Fitting a minibinder to a copepod dual specificity phosphatase

This site on a dual specificity protein phosphatase from Neocopepoda posed a problem of mixed chemistry. Its largely helical surface put aromatic rings and leucines beside lysines and asparagines, so a binder had to cover greasy side chains while leaving polar groups with either water or a partner. The starting design was a helical minibinder of 63 residues.

Target sequence: MCVVLDYTEETNFHHLLIIASDWTINLNKLAANCRNISDEVFPGIHVGDKGAAKNAFYLKKVGISHVLNTAEGTRNGLVDTNAKFYKPFGINYKGLKLLDVAQTNISMYFQEVSDYIDEALRNGGKVLVNCMMGMSRSSTCVLAYLMLRQNMTAVEALTEVRKHRDIRPNDGFLRQLADLDNKLRRERGLLK

Starting binder: MILTKKQKKELMKLFEKQVKKALKKGKITEETGESFVEIMEAYVKASDISAIAYALDFMEELN

Predicted structure:
Amino acid sequence: MCVVLDYTEETNFHHLLIIASDWTINLNKLAANCRNISDEVFPGIHVGDKGAAKNAFYLKKVGISHVLNTAEGTRNGLVDTNAKFYKPFGINYKGLKLLDVAQTNISMYFQEVSDYIDEALRNGGKVLVNCMMGMSRSSTCVLAYLMLRQNMTAVEALTEVRKHRDIRPNDGFLRQLADLDNKLRRERGLLK
Amino acid sequence: MILTKKQKKELMKLFEKQVKKALKKGKITEETGESFVEIMEAYVKASDISAIAYALDFMEELN
């Protein structure tokens, strides 16, 4: 959901900006088009891409209190944000330097990311979990949280998240989620 | 959309004026204002129209 900007009554400068842009920039229309940057996939949990992560004014506007960057870094395929970037907005930050390849051991972080997400939600906050595209690394971490802290099976978690965002973890991450699912079933298997 | 050099300059001038106004009203600290300007500079350099729009809206509501 994007905020509609209303500049018309308070400032001639916004009209000058429109004229100076020579045209067709309609700030209200541009703000409305932002709504596809991230999606709330579970109450208080947003999944998004690089654009969502870097749009800190938007994140503050929608009430994001915590960011989990699952693709921290400066190279191609990574998102160059850090704690300093979010500090002026009072947004808490955690970064993981994960590559979106099947060989990446993402499961070693499942407990850590789940604790971070749970902490944000328990304190009444909202969390953005981002990677470059908001499809694989970030979604895998959210699925792990749902399995660990909301007692969902992997299929239940994937089904729920896909109602809200067209995510697709890479095949290695899907395997690691299946391994977690089997582990949790064994630990919980006395219940059906 | 790629912003022209002139458009980038005008957007920065507009945003800096909003930051200066917020500073004068005591709505933000000087450190926060400097950070907002640095962040806006990055948005403008990248022609990130969505981020620019939200930044301008945020400052309008703040002021």

All structures and outcomes here were computed, and none was confirmed by experiment. Every swap was made in the binder, and each variant was compared with the baseline, meaning the best design up to that point.

Gln18Arg/Phe36Tyr/Asp57Ser ranked about level with the starting design. Tyr36 kept the original ring's packing against target Phe57, Pro88 and Phe89 and added a hydrogen bond to the Pro88 backbone, while binder positions 18 and 57 lost their faint contacts. A new hydrogen bond has to repay the cost of shedding water, which may be why no net gain appeared.

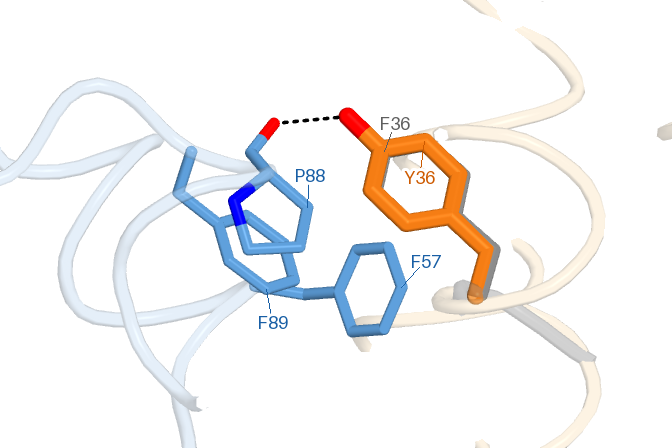
Phe36Tyr beside target Phe57, Pro88 and Phe89, with the old binder laid onto the new pose, the old side chain gray, the new one orange and target residues blue. Only one of the repeated predictions is pictured each time, with dashes for its possible hydrogen bonds; a bond that most other predictions lack is treated as absent in the text.

Met1Leu/Leu56Met left the ranking essentially unchanged. At the binder's N-terminus, Met1 had rested on target Ile25, whereas leucine found no lasting partner, suggesting that this contact was dispensable. Position 56, in the third helix, had no steady contact with either side chain.

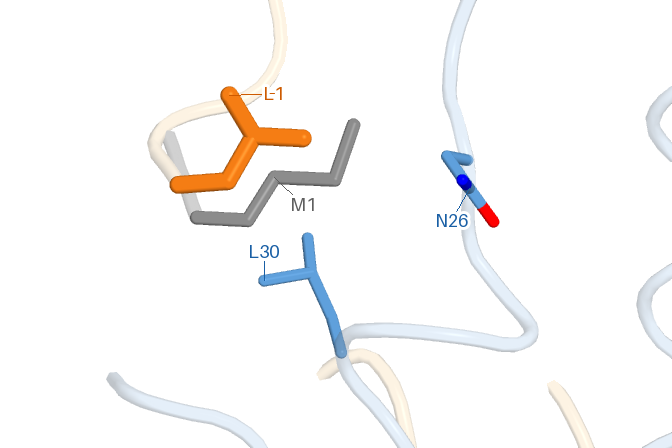
Met1Leu with target Asn26 and Leu30, the old binder overlaid on the new pose.

With Phe58Tyr/Glu60Asp, the design again ranked about the same. Both rings at binder position 58 lay against target Phe57 and Lys60, so there appeared to be room for a hydroxyl. Shortening Glu60 removed only a glancing touch on target Glu10 and His14.

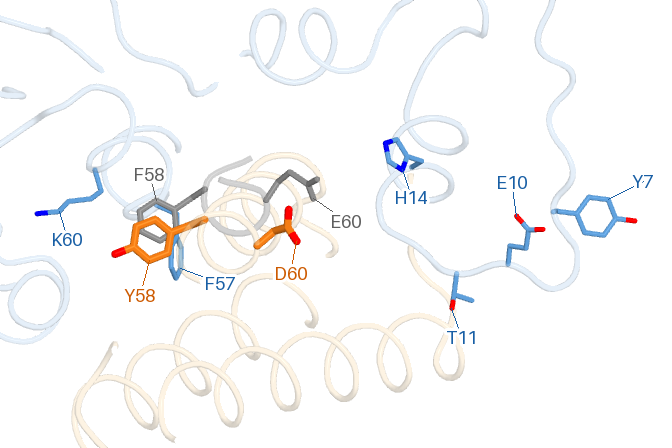
Phe58Tyr/Glu60Asp with target Glu10, His14, Phe57 and Lys60.

Phe36Leu/Leu56Phe ranked far worse. Leu36, in the second helix, still reached target Phe57, Pro88 and Phe89 in a shifted pose, and position 56 remained without a steady partner. The contacts alone did not explain the drop. Leucine may have filled this aromatic patch less well than a flat ring, but its effect could not be separated from that of the other swap.

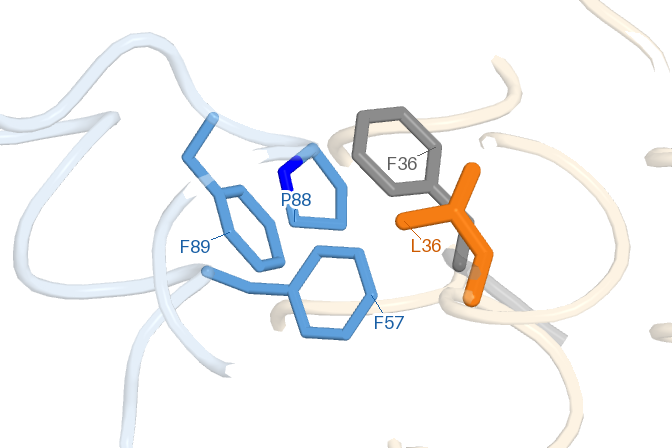
Phe36Leu against target Phe57, Pro88 and Phe89.

Phe15Glu/Tyr54Phe also came out far worse than the baseline. Binder Tyr54 had packed against target Val3, Phe57 and Tyr58 and hydrogen bonded to the Val3 backbone, while Phe15, in the first helix, had grazed Phe57. The variant could not be placed reliably on the target. Losing the hydroxyl, putting a charge beside a hydrophobic patch, or both could have been responsible.

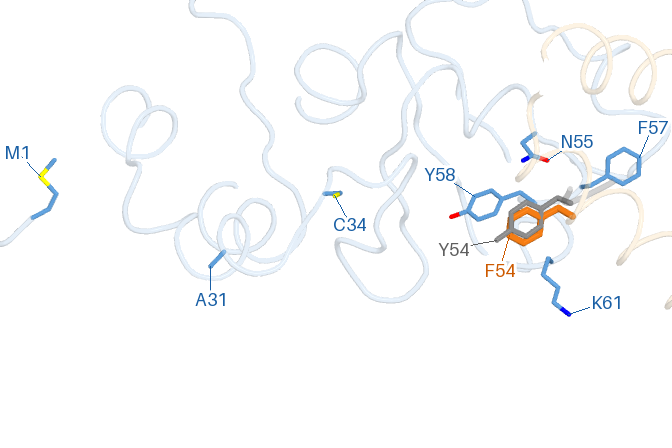
Tyr54Phe with target Asn55, Phe57, Tyr58 and Lys61.

The Glu10Leu/Phe36Leu/Ala51Ser variant ranked worse. Leu36 held on to target Phe57 and Phe89 but lost Pro88. Leu10 brushed target Ala20, Ser51 lightly met target Lys54, Asn55 and Phe57, and the shifted binder gained packing on target Trp23 and Leu27. A second setback involving Leu36 suggested a preference for an aromatic ring there, although neither variant isolated it.

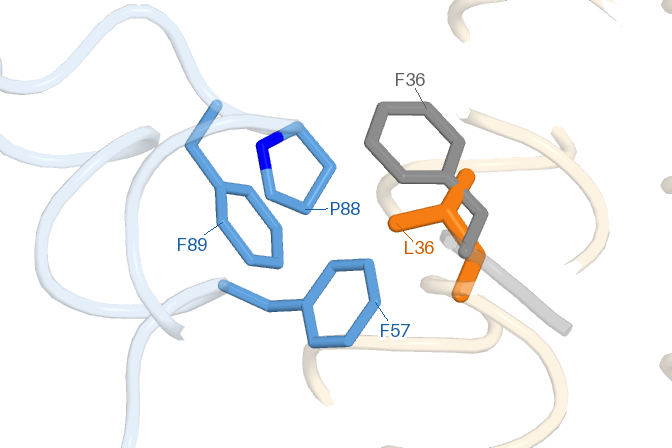
Phe36Leu and the target residues Phe57, Pro88 and Phe89.

Met1Leu/Ser35Tyr/Glu60Leu gave a far worse ranking. Binder Ser35 had sat against target Pro88, and tyrosine added packing and a backbone hydrogen bond with target Phe85. Leu1 and Leu60 found target Asn12 and Leu27, respectively. However, binder Phe36 lost Pro88 and binder Ile39 lost Phe85, so the bulky newcomer may have made its contacts at its neighbors' expense.

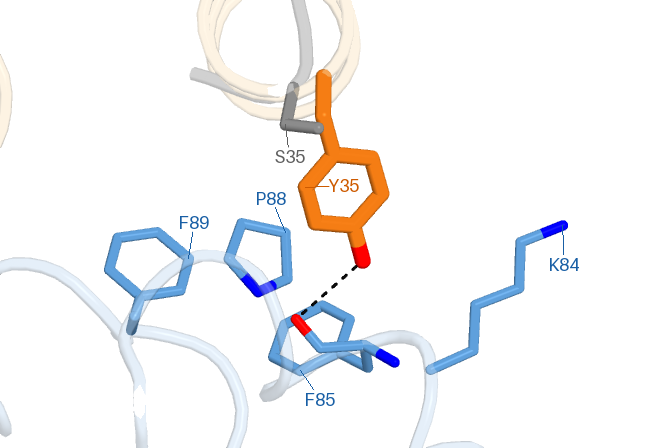
Ser35Tyr with target Lys84, Phe85, Pro88 and Phe89.

Met1Lys/Leu56Ile/Glu61Asp ranked neither better nor worse, and the starting design remained the baseline. Lys1 gave up the packing on target Ile25, Ile56 made no lasting contact, and the shorter Asp61 lost the salt bridge that Glu61 had formed with target Lys61. That ion pair apparently contributed little, as is common where water competes for the charges.

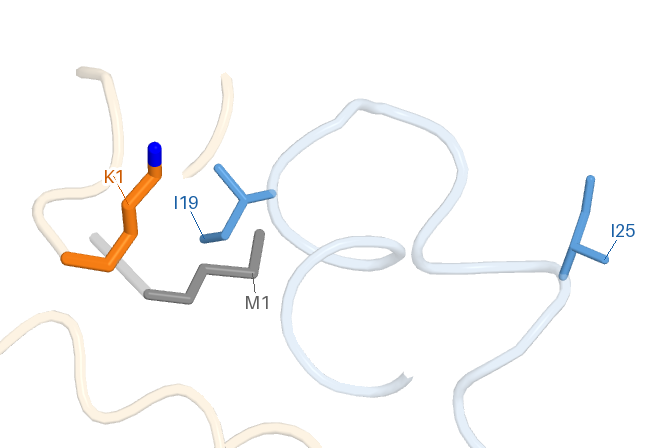
Met1Lys with target Ile19 and Ile25.

Asp57Leu/Glu60Lys ranked better and became the new baseline. Both acids on the third helix had only skimmed the target. Leu57 now packed against target Lys61, and Lys60 against target Trp23 and Thr24, plausibly because both offered more hydrocarbon surface. The pose shifted too, leaving binder Leu56 against target Trp23 and Leu27. The two swaps were carried forward together, and neither could be credited alone.

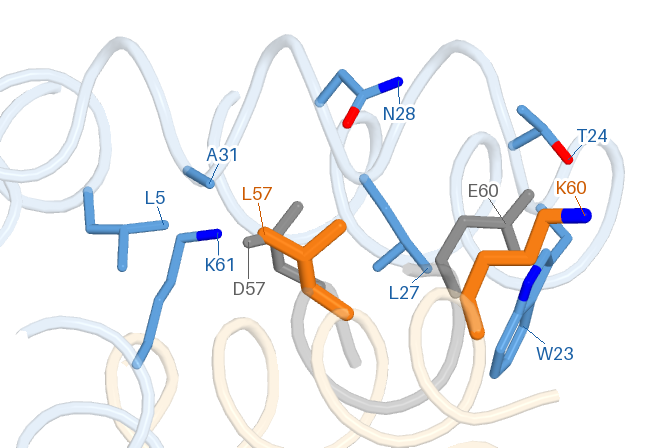
Asp57Leu/Glu60Lys with target Trp23, Thr24, Leu27 and Lys61.

Against this baseline, Gln18Lys/Ile39Met/Leu56Ala ranked far worse. Position 18 traded packing on target Trp23 for a salt bridge to target Asp22, and Met39 added target Phe57 to its existing partners, Phe85 and Phe89. Ala56 met target Ile19 in place of Trp23 and Leu27. Losing leucine's bulk, or replacing a branched isoleucine with flexible methionine, may have outweighed the new contacts.

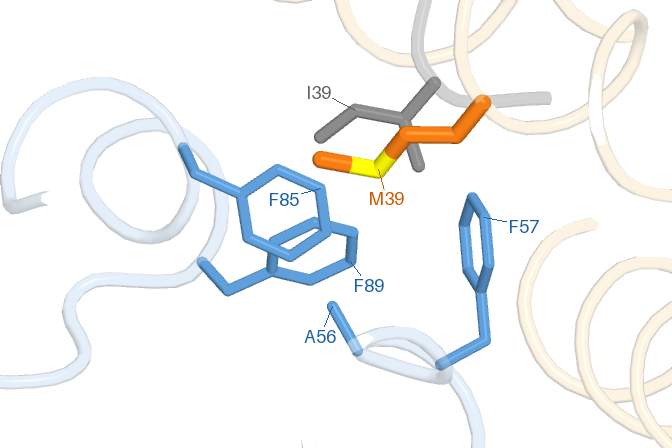
Ile39Met among target Ala56, Phe57, Phe85 and Phe89.

Leu3Gln/Ser50Leu/Leu56Ile likewise ranked far worse, and no dependable pose emerged. In the baseline, Ser50 had lain against target Cys34 and Leu56 against target Trp23 and Leu27, while Leu3 had no steady partner. Crowding at position 50 was one possible cause. Another was that a beta-branched isoleucine fitted poorly at position 56 once it had joined the interface.

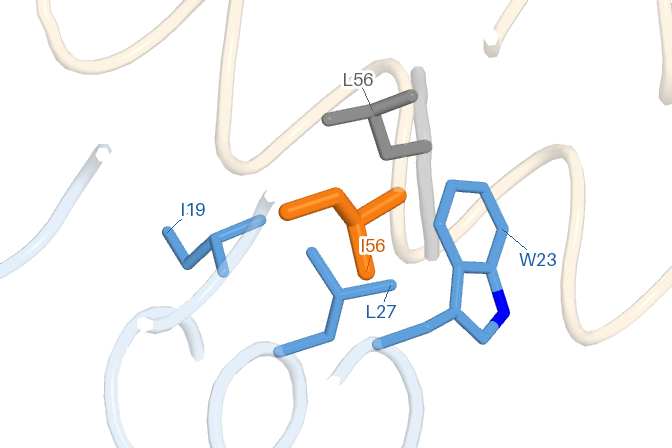
Leu56Ile with target Ile19, Trp23 and Leu27, the variant laid onto the earlier design's pose.

For Met1Trp/Leu56Pro/Phe58Met, the ranking was far worse as well. The swaps replaced an unengaged terminal residue, the leucine on target Trp23 and Leu27, and the ring on target Phe57 and Lys60. The resulting pose was too uncertain to read. Proline lacks the backbone NH that a helix uses for hydrogen bonding, making disruption of the third helix a reasonable suspicion.

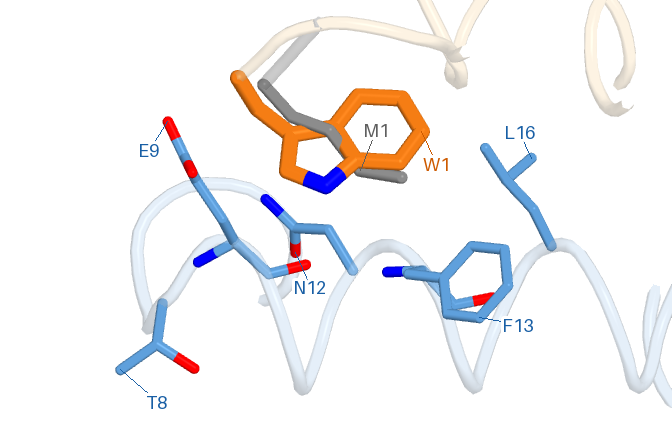
Met1Trp with target Asn12, Phe13 and Leu16, the variant overlaid on the earlier design's pose.

Ile2Lys/Ala51Ser/Tyr54Ser ranked better, and all three swaps passed into the baseline. Ala51 had hardly reached target Asn55, whereas Ser51 packed against it. Tyr54 had leaned on target Phe57, Tyr58 and Lys61, and Ser54 kept Tyr58 while hydrogen bonding to Asn55. Position 2 had no steady contact before or after. Small polar side chains may have let the third helix settle around the asparagine, though the swaps were not tested separately.

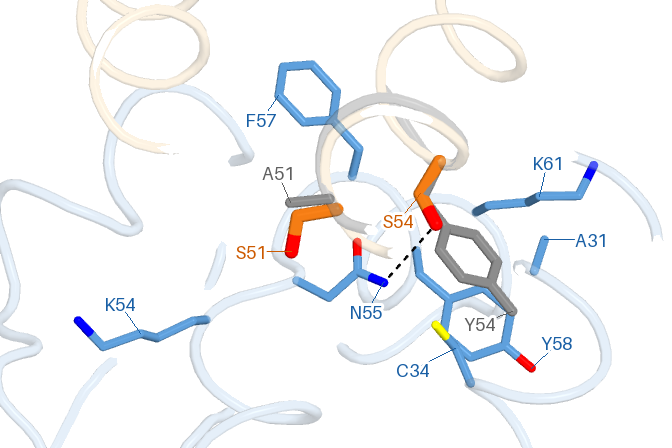
Ala51Ser/Tyr54Ser with target Asn55, Phe57, Tyr58 and Lys61.

Leu3Ala/Ser51Ala/Leu56Arg ranked far worse than the updated baseline. Ser51 had contacted target Asn55 and Leu56 had contacted target Leu27, but the variant gave no trustworthy pose for comparison. Removing a hydroxyl beside an amide and placing a charge against a leucine could both have hurt, and an effect of Ala3 on the binder's own fold remained possible.

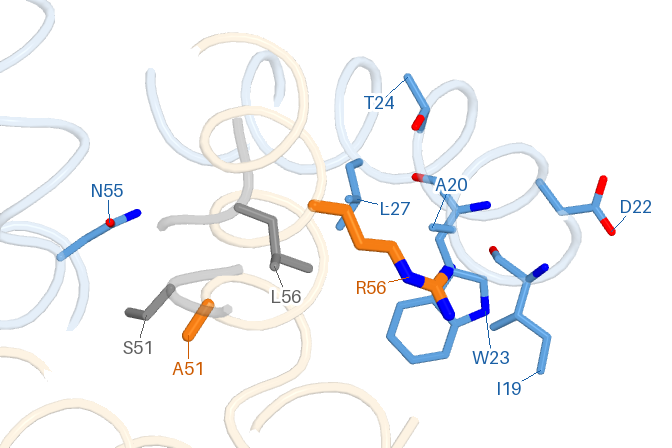
Ser51Ala/Leu56Arg with target Trp23, Leu27 and Asn55, the variant superimposed on the earlier design's pose.

Tyr43Met/Ser50Ile ended up ranking far worse. Tyr43, on the second helix, had hydrogen bonded to the backbone of target Lys54 and Ala56 while packing on Lys54 and Phe57. Methionine kept only the Phe57 contact. Ile50 pressed on target Cys34, which serine had merely brushed in this baseline. The lost hydrogen bonds offered a natural explanation, although extra bulk at position 50 may also have contributed.

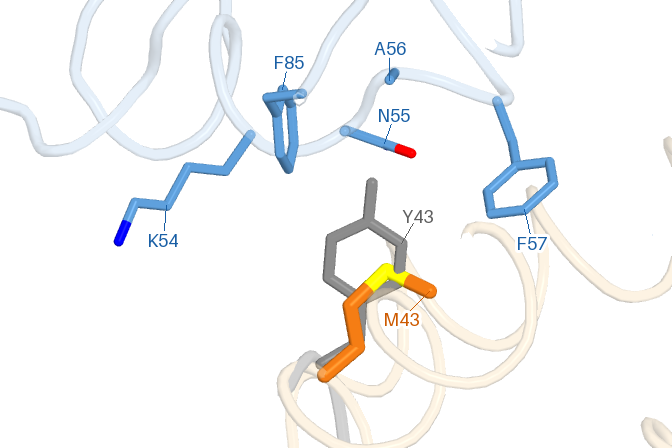
Tyr43Met with target Lys54, Ala56, Phe57 and Phe85.

The best design overall carried Ile2Lys/Ala51Ser/Tyr54Ser/Asp57Leu/Glu60Lys. It ranked far better than the start, and its interface was predicted with confidence.

Final binder: MKLTKKQKKELMKLFEKQVKKALKKGKITEETGESFVEIMEAYVKASDISSIASALLFMKELN

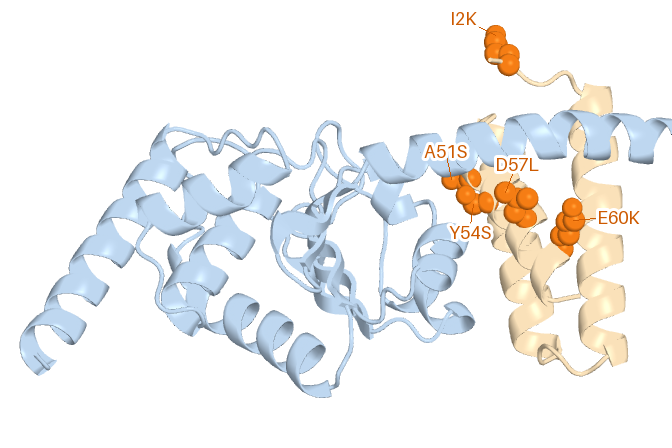
The whole final complex, with the target pale blue, the binder pale orange and the side chains that differ from the start as orange spheres.

For this target, the predictions favored hydrophobic cover around target Phe57, supplied by binder Phe15, Phe36, Tyr43, Ala55 and Phe58. Binder Ser35, Phe36 and Ile39 covered the adjoining patch of target Phe85, Pro88 and Phe89. The preferred pattern was a small residue at 35, phenylalanine or tyrosine at 36 and 58, isoleucine at 39, and a tyrosine at 43 that could hydrogen bond to the target backbone.

Along the binder's third helix, the predictions favored serines at 51 and 54 facing target Asn55, and leucines at 56 and 57, which both finished against target Leu27. Binder Lys60 retained no steady contact in the final pose, and the salt bridge from binder Glu61 looked optional. Since swaps always came in groups, the things to avoid remained inferences: leucine at 36, bulk at 35 or 50, a charge at 15, loss of Tyr43, and replacing Leu56 once it faced the target.